# Fitting a nanobody to FlhC

The starting design is a nanobody that sits against the flagellar transcriptional regulator FlhC from Cupriavidus, using all three CDR loops and part of its framework.

Target sequence: MDVHDIAGTAVAGSPAPVPRARPPRPGKSMLQDVEQIRLAIEMIGLGARLQVLESEVSLPRVRLIRLYKELCGVSPPKGMLPFSTDWFVSWRPNAHASMLLGAYRFMTSRGSLDGIRAVLSSYRMYREQLCATGEASQLSFTRAWTLVRFYERGMLRLARCRDCRGEYVVQADDARHRYVCGLCLPPARAGKGRKPAPAALAG

Starting nanobody: QVQLVESGGGLVQPGRSLRLSCAASGYTYRIDAAAWYRQAPGKQRELVASIDSSDKTRYADSVKGRFTISRDNGKNTVYLQMNSLKPEDTAVYYCNVNLTGYWGQGTQVTVSS

Predicted structure:
């Protein structure tokens, strides 16, 4: 498998130039451990589920559970993660998903971040934008993570609204010839909530 | 350690069928979402099929009606049934489970006369 072709994630096997000689060291670096622990603490503080922690943090599961208990006072929640794209294309979550993916694309291009760091920075930007508008969050961190993974894996994509020219999230297999976002063409019952949609007004 | 092992590929004539399997050994979670990807030489990887936590399936237009994704959590395995195979289906096929970073070596499917 050519890892370059999977959503721009890390490339397997590229040899880096050796910057300077140092003694070989079996096992793992204490500095790497500290960085992984700090990453786990940050993600747990944002509410990440254990499955997400295990996907992103290179600490053993037992240590992740122990750290979670130390920080939160309870065991990590059990149960199924919501691995479905349909929620992200429903009217209100779609605006929030579109905001997050916009921030993610900015972080991975202009911000020169990748991987979980880009997700974390994107989520913080999304939360700051909500604070500025007073809008309630529709995305937990776990949902933001799954959204980015759906995008990277080609299950969701961005379409450009014909009317406002903003980008918004659609199913990757959406075969429409004409794309109009939910702000420009709201569903019949959209007026009952009357929330401003944050991302599709950029245009 | 978690290993994904794809199998079931091979060389077949156009119009025939293959069933691919993906075993997720060492993986302790239920398979709530899964997907199959393929990559032909000189081409970009593409999503072929996906199944989500509510059993909804989606397919690339090029394989709709011919391919079926399924999963069996009792066997910790994901499947891709490929019917009516065409030469353009020739590729290495890879699976993924639960949006993880774990990938296998893939299984080669070659469709030629």
């Amino acid at each position: 498998m050519d890892v370059h072709d999977i959503a721009g994630t890390a490339v397997a096997g590229s040899p880096a130039p050796v910057p300077r000689a140092r003694p070989p060291r079996p096992g793992k670096s204490m500095l790497q451990d500290v960085e992984q622990i700090r990453l786990a603490i940050e993600m747990i503080g944002l509410g990440a589920r254990l499955q997400v922690l295990e996907s992103e943090v290179s600490l053993p599961r037992v240590r992740l559970i122990r750290l979670y208990k130390e920080l939160c006072g309870v065991s990590p929640p059990k149960g199924m993660l919501p691995f479905s794209t349909d929620w992200f294309v429903s009217w209100r979550p779609n605006a929030h998903a579109s905001m997050l993916l916009g921030a993610y694309r900015f972080m991975t291009s202009r911000g020169s971040l990748d991987g979980i760091r880009a997700v974390l920075s994107s989520y913080r930007m999304y939360r700051e934008q909500l604070c500025a508008t007073g809008e309630a969050s529709q995305l937990s961190f776990t949902r933001a993570w799954t959204l980015v993974r759906f995008y990277e894996r080609g299950m969701l994509r961005l379409a450009r609204c014909r009317d406002c020219r903003g980008e918004y999230v659609v199913q990757a297999d959406d075969a429409r010839h004409r794309y109009v976002c939910g702000l420009c063409l709201p569903p019949a019952r959209a007026g009952k909530g009357r929330k401003p949609a944050p991302a599709a007004l950029a245009g | 350690q978690v290993q994904l092992v794809e199998s079931g590929g091979g060389l077949v004539q156009p119009g025939r069928s293959l069933r691919l399997s993906c075993a997720a050994s060492g993986y302790t979670y239920r398979i709530d979402a899964a997907a199959w990807y393929r990559q032909a030489p000189g081409k970009q990887r593409e999503l072929v099929a996906s199944i989500d936590s509510s059993d909804k399936t989606r397919y690339a237009d090029s394989v709709k009606g011919r391919f079926t994704i399924s999963r069996d959590n009792g066997k910790n395995t994901v499947y891709l049934q490929m019917n009516s195979l065409k030469p353009e289906d020739t590729a290495v096929y890879y699976c993924n489970v639960n949006l993880t970073g774990y990938w296998g070596q893939g299984t080669q499917v070659t469709v030629s006369s």

Every statement about binding here comes from prediction, with structures and outcomes alike computed rather than measured. Numbering is sequential along each chain and follows no antibody scheme.

CDR3 lies against FlhC's Phe83 and the helix carrying Arg149, Phe150 and Arg153. CDR1 reaches the target's Gln51, Glu54 and Arg61, while CDR2 meets the stretch from Met80 to Asp86. Each mutant is compared with the parent, meaning the best design so far.

## 1. I31L

Ile31, in CDR1, makes no lasting contact with the target. What happens when it becomes leucine? Predicted affinity is essentially unchanged, and the parent stays. Leu31 finds no steady partner either, so moving the side chain's branch point probably matters little to the interface.

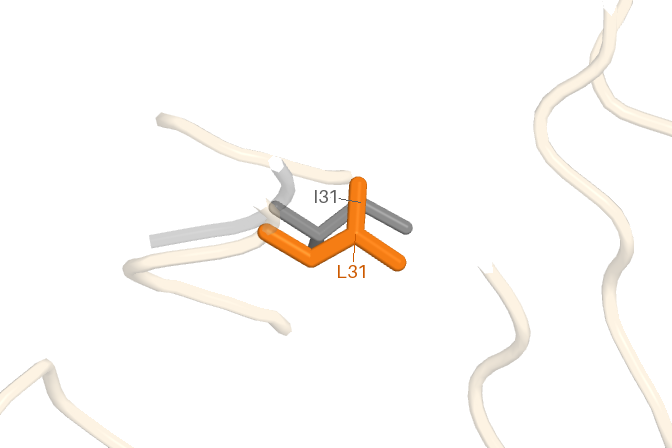
I31L has no target residue near enough to draw; close-ups show old side chains in gray, new ones in orange and target residues in blue. Here and below, any dashes link polar atoms that lie close in one sampled model; some don't hold up in repeat predictions, and the text doesn't count them.

## 2. L99D

Leu99, in CDR3, nestles among FlhC's Phe83, Trp145, Thr146, Arg149, Phe150 and Met155, its backbone hydrogen-bonded to Arg149. How does aspartate fare here, beside an arginine? Predicted affinity falls sharply, so leucine stays. The mutant cannot be placed reliably, but burying a charge among largely nonpolar neighbours probably costs more than the arginine could repay.

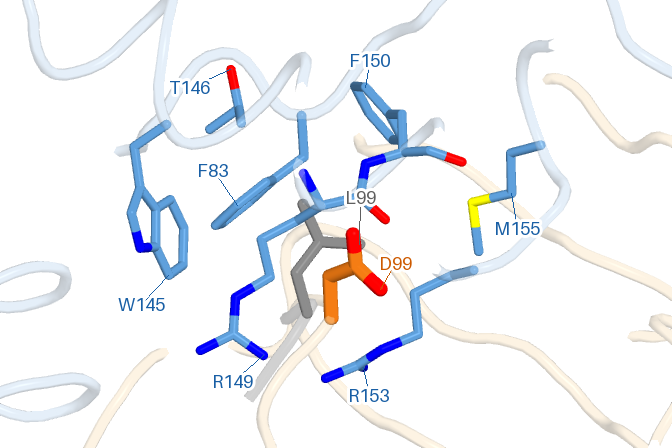
L99D, laid onto the parent's pose, with the target's Phe83, Arg149 and Phe150.

## 3. L99T

What about uncharged threonine in Leu99's aromatic surroundings? This mutant comes out behind in the prediction and is set aside. Its pose is also uncertain. Threonine is shorter and more polar than leucine, so it plausibly covers the hydrophobic surface less well.

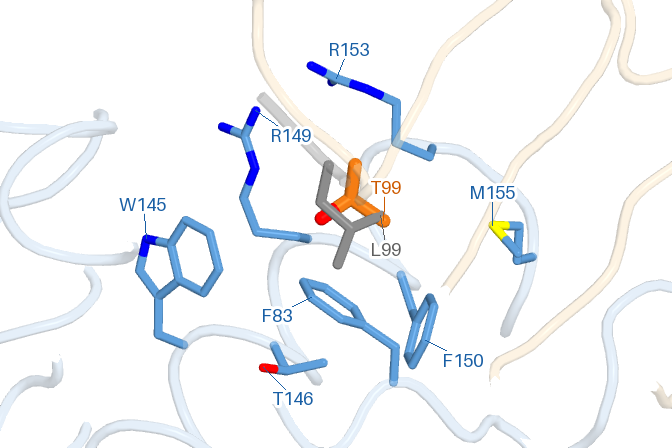
L99T with the target's Phe83, Trp145, Phe150 and Met155.

## 4. S50V

Ser50, in CDR2, only grazes the target's Met155. What does a nonpolar valine do there? The predicted effect is negative, and serine is retained. With no dependable pose for the mutant, contacts cannot explain the result.

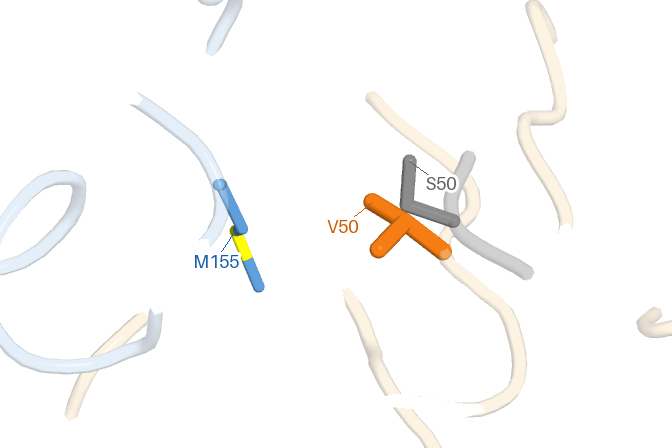
S50V with the target's Met155.

## 5. D52F

Asp52, in CDR2, rests against and hydrogen-bonds to FlhC's Ser84, near the likewise negative Asp86. What follows from replacing it with phenylalanine? Predicted affinity rises, and this mutant becomes the parent. The ring lies against the target's Ser84, Thr85, Phe150 and Met155. Added packing and relief from charge repulsion probably outweigh the lost hydrogen bond, though this replacement cannot separate those effects.

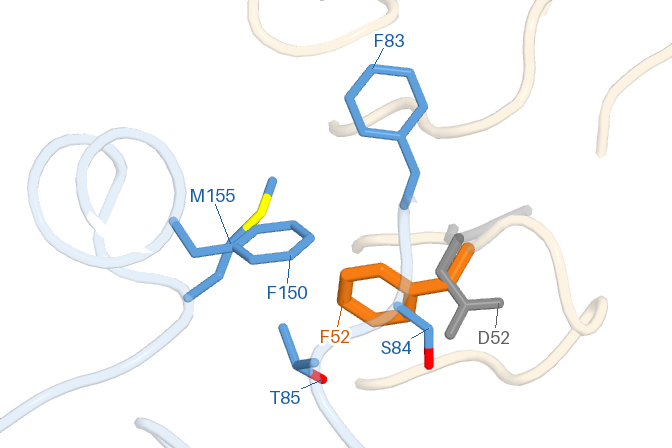
D52F with the target's Ser84, Thr85, Phe150 and Met155.

## 6. G101N

Gly101, in CDR3, scarcely reaches the target's Arg149 and Arg153. How does the design respond to asparagine? The replacement is predicted to be advantageous and is carried forward. Asn101 hydrogen-bonds to both arginines. Arginine is a generous hydrogen-bond donor, so a small residue offering an acceptor likely suits this spot.

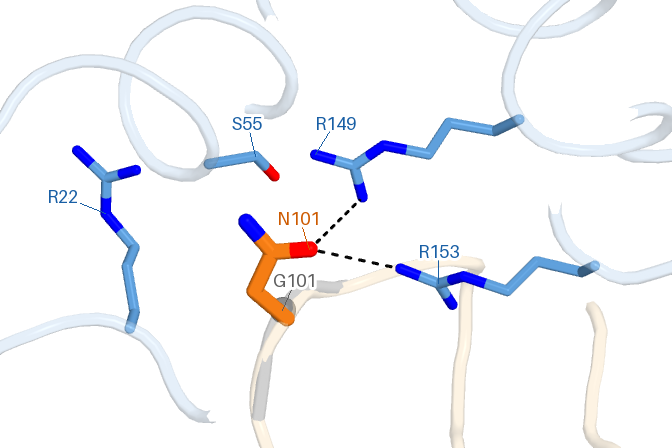
G101N, with the parent laid onto the new pose, near the target's Ser55, Arg149 and Arg153.

## 7. T100Y

Next door, Thr100 hydrogen-bonds through its backbone to FlhC's Arg153. Where does tyrosine take the design? It comes out far behind in the prediction, so threonine remains. Tyr100 keeps the backbone bond, leans on the target's Gln51 and Ser55, and hydrogen-bonds to Gln51, but the binder's Asn96 loses its bond to Arg153. Accommodating the ring may disturb the network around that arginine, at a cost the new contacts do not cover.

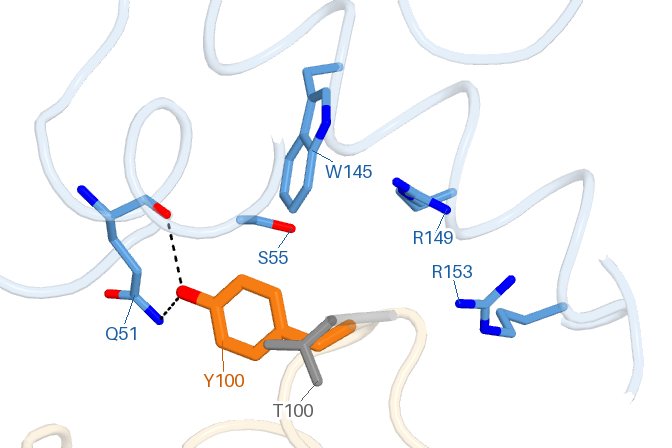
T100Y with the target's Gln51, Ser55 and Arg153.

## 8. L99Q

In the current parent, Leu99 touches the target's Phe83, Thr146, Arg149, Phe150 and Met155, with backbone bonds to Arg149 and Arg153. What if it becomes glutamine? Predicted affinity decreases steeply, and leucine stays. Gln99 keeps most of those contacts and adds a hydrogen bond to Arg153, yet the nanobody shifts and its framework residues Tyr37 and Trp103 no longer pack against that arginine. A polar amide seems poorly matched to this hydrophobic site.

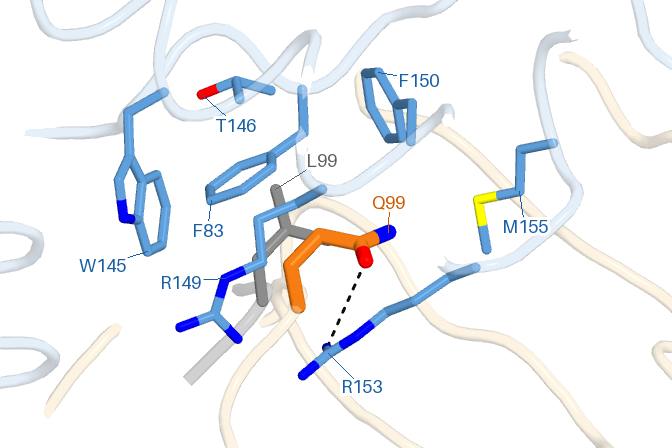
L99Q with the target's Phe83, Arg149, Phe150 and Arg153.

## 9. R58Y

Arg58, in CDR2, forms salt bridges with FlhC's Asp86 and Asp173 and hydrogen-bonds to Gln171. How does tyrosine compare? It is predicted to be severely damaging and is dropped. Tyr58 merely rests against Asp173. The likely reason is that a neutral ring cannot supply the countercharge this acidic patch favors.

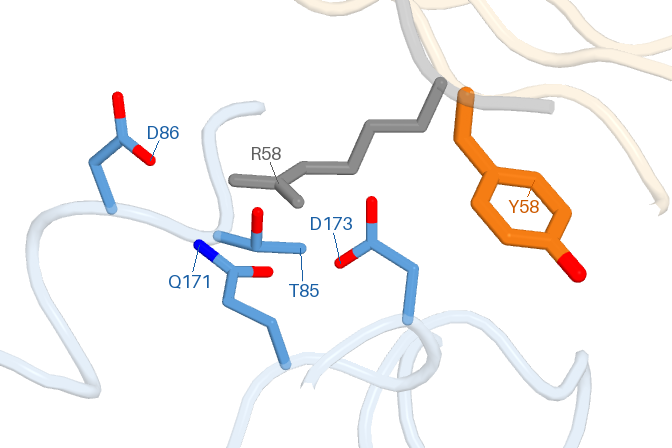
R58Y with the target's Asp86, Gln171 and Asp173.

## 10. S53T

Ser53, in CDR2, hydrogen-bonds to the backbone of the target's Phe83 through both its side chain and its own backbone. What difference does threonine's extra methyl group make? The replacement is predicted to be tolerated, without clear gain, so the parent stands. The pose moves and the backbone-to-backbone bond disappears, while Thr53 keeps the other bond and touches FlhC's Met80. Loss and gain may roughly cancel.

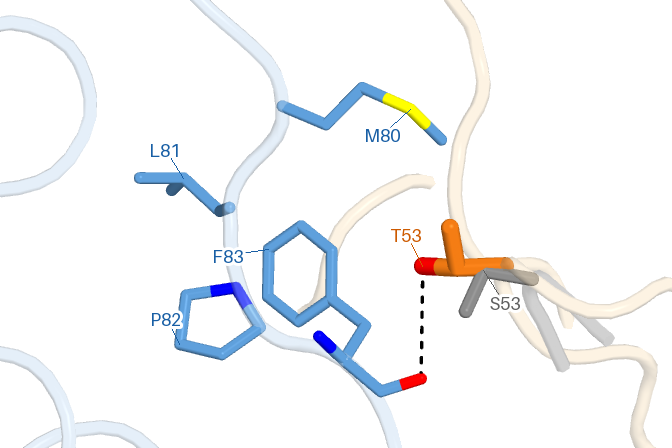
S53T with the target's Met80 through Phe83.

## 11. T100Q

Return to Thr100 and its backbone bond to FlhC's Arg153. What does flexible glutamine do here? Predicted affinity falls, though less than with tyrosine, and threonine is kept. Gln100 preserves the backbone bond and adds a hydrogen bond to the target's Ser55, so contacts alone do not explain the decline. Perhaps compact, branched threonine supports the loop's shape better than either larger residue.

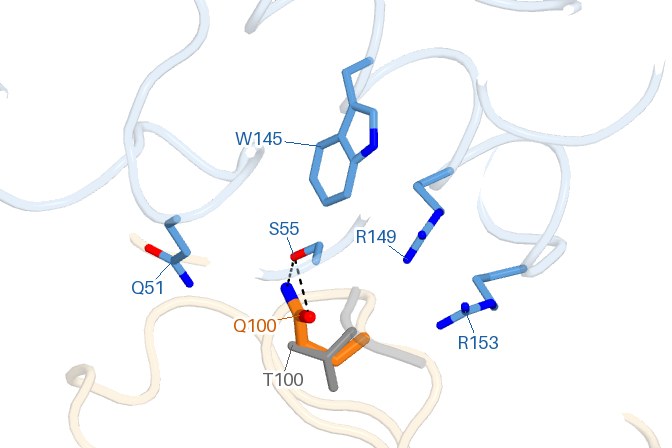
T100Q with the target's Ser55 and Arg153.

## 12. K56L

Lys56, in CDR2, makes a salt bridge with the target's Asp86. What is the effect of leucine in its place? The predicted effect is negative, leaving the parent as it is. Leu56 only brushes Asp86, and the nanobody settles differently. As at position 58, removing a positive charge from beside this aspartate probably accounts for the loss.

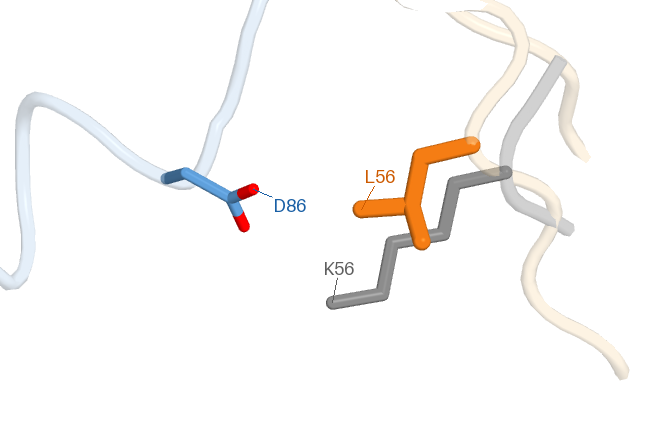
K56L with the target's Asp86.

## 13. N98R

Asn98, in CDR3, lies against FlhC's Phe83. How does arginine, which can stack on aromatic rings, perform here? Predicted affinity decreases greatly, so asparagine stays. No trustworthy pose emerges, and it is only a guess that the long, charged side chain lacks room.

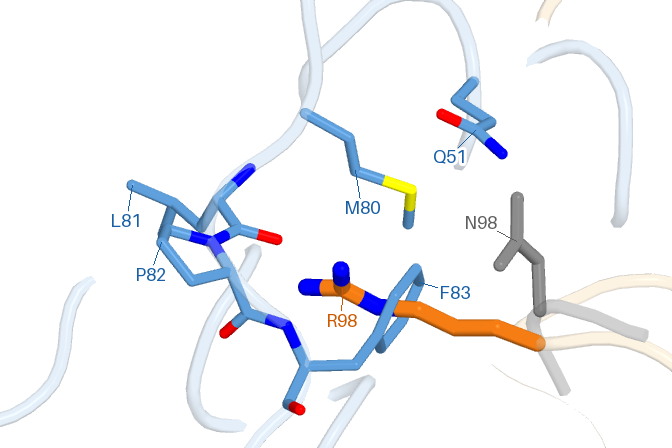
N98R, laid onto the parent's pose, with the target's Gln51, Met80 and Phe83.

## 14. A33L

Ala33, in CDR1, also touches the target's Phe83. What happens when it grows into leucine? The mutant comes out ahead in the prediction and becomes the parent. Leu33 reaches FlhC's Phe150 and Met155 as well as Phe83. Elsewhere in the binder, Asn101 gains a hydrogen bond to the backbone of the target's Ser55, Phe52 leaves Phe150, and Ser53 loses its bonds to Phe83. Fuller coverage of the hydrophobic patch plausibly outweighs those losses.

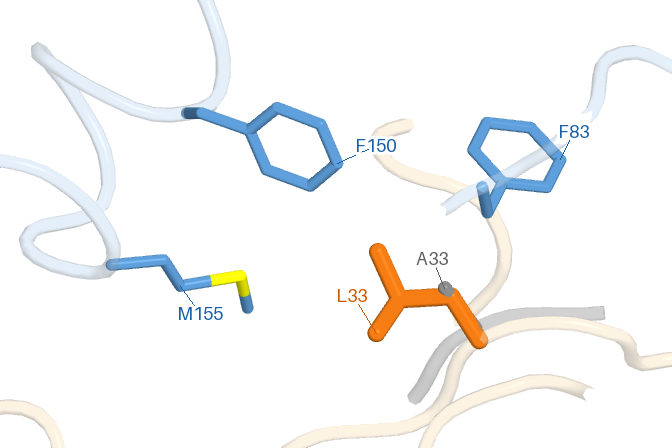
A33L with the target's Phe83, Phe150 and Met155.

## 15. Y29W

Tyr29, in CDR1, lies against FlhC's Gln51, Glu54 and Met80 and hydrogen-bonds to Glu54 and Arg61. What does the larger tryptophan bring? Predicted affinity holds about level, and tyrosine is retained. Trp29 touches the target's Leu50 and Gln51 and still bonds to Glu54. The binder's Thr28 gains a bond to Arg61, and its Phe52 and Leu99 add packing, while Asn101 loses its bond to the target's Ser55. This looks like an even exchange.

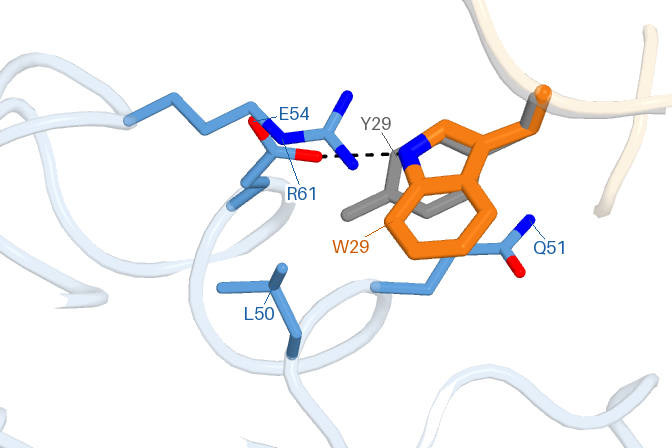
Y29W, with the parent laid onto the new pose, near the target's Leu50, Gln51, Glu54 and Arg61.

## 16. Y27R

Tyr27, in CDR1, makes only glancing contact with the target's Gln51. How does arginine fare in its place? The replacement is predicted to be damaging and is not kept. Arg27 lies against FlhC's Arg61, so repulsion between like charges is a reasonable explanation.

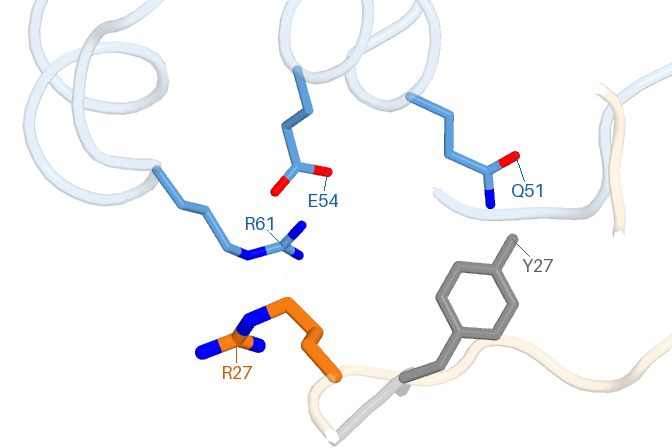
Y27R with the target's Gln51, Glu54 and Arg61.

## What FlhC wants from a binder

The best design combines A33L, D52F and G101N. Its predicted affinity is far above that of the starting design, and its interface is modelled with confidence.

Final nanobody: QVQLVESGGGLVQPGRSLRLSCAASGYTYRIDLAAWYRQAPGKQRELVASIFSSDKTRYADSVKGRFTISRDNGKNTVYLQMNSLKPEDTAVYYCNVNLTNYWGQGTQVTVSS

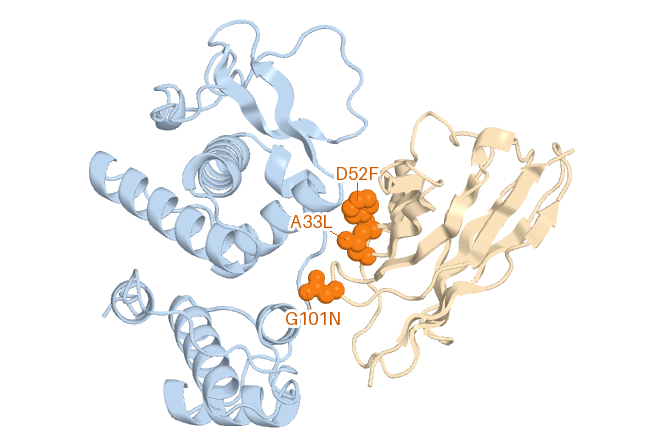
The final complex shows FlhC in pale blue and the nanobody in pale orange, with the side chains from A33L, D52F and G101N as orange spheres.

The predictions favor hydrophobic cover over FlhC's Phe83, Phe150 and Met155, supplied by the binder's Leu33 and Leu99. Nearby, phenylalanine is preferred to aspartate at position 52, although in the final design its ring touches only the target's Thr85.

Around that centre, they favor matched polar partners. The binder's Lys56 and especially Arg58 offer positive charge to the acidic patch formed by FlhC's Asp86 and Asp173. Asn101 hydrogen-bonds to the target's Arg149 and Arg153, and the latter is also held by the binder's Tyr37, Asn96, Trp103 and Thr100 backbone. At binder position 29, either tyrosine or tryptophan serves, each offering a ring and a hydrogen-bond donor to the target's Glu54.

In the binder, the predictions disfavor polar or charged residues at 99, larger ones at 100, valine at 50, arginine at 27 or 98, and loss of positive charge at 56 or 58. An added hydrogen bond is not enough by itself: the favored side chains appear to suit their neighbours while leaving the network around FlhC's Arg153 intact.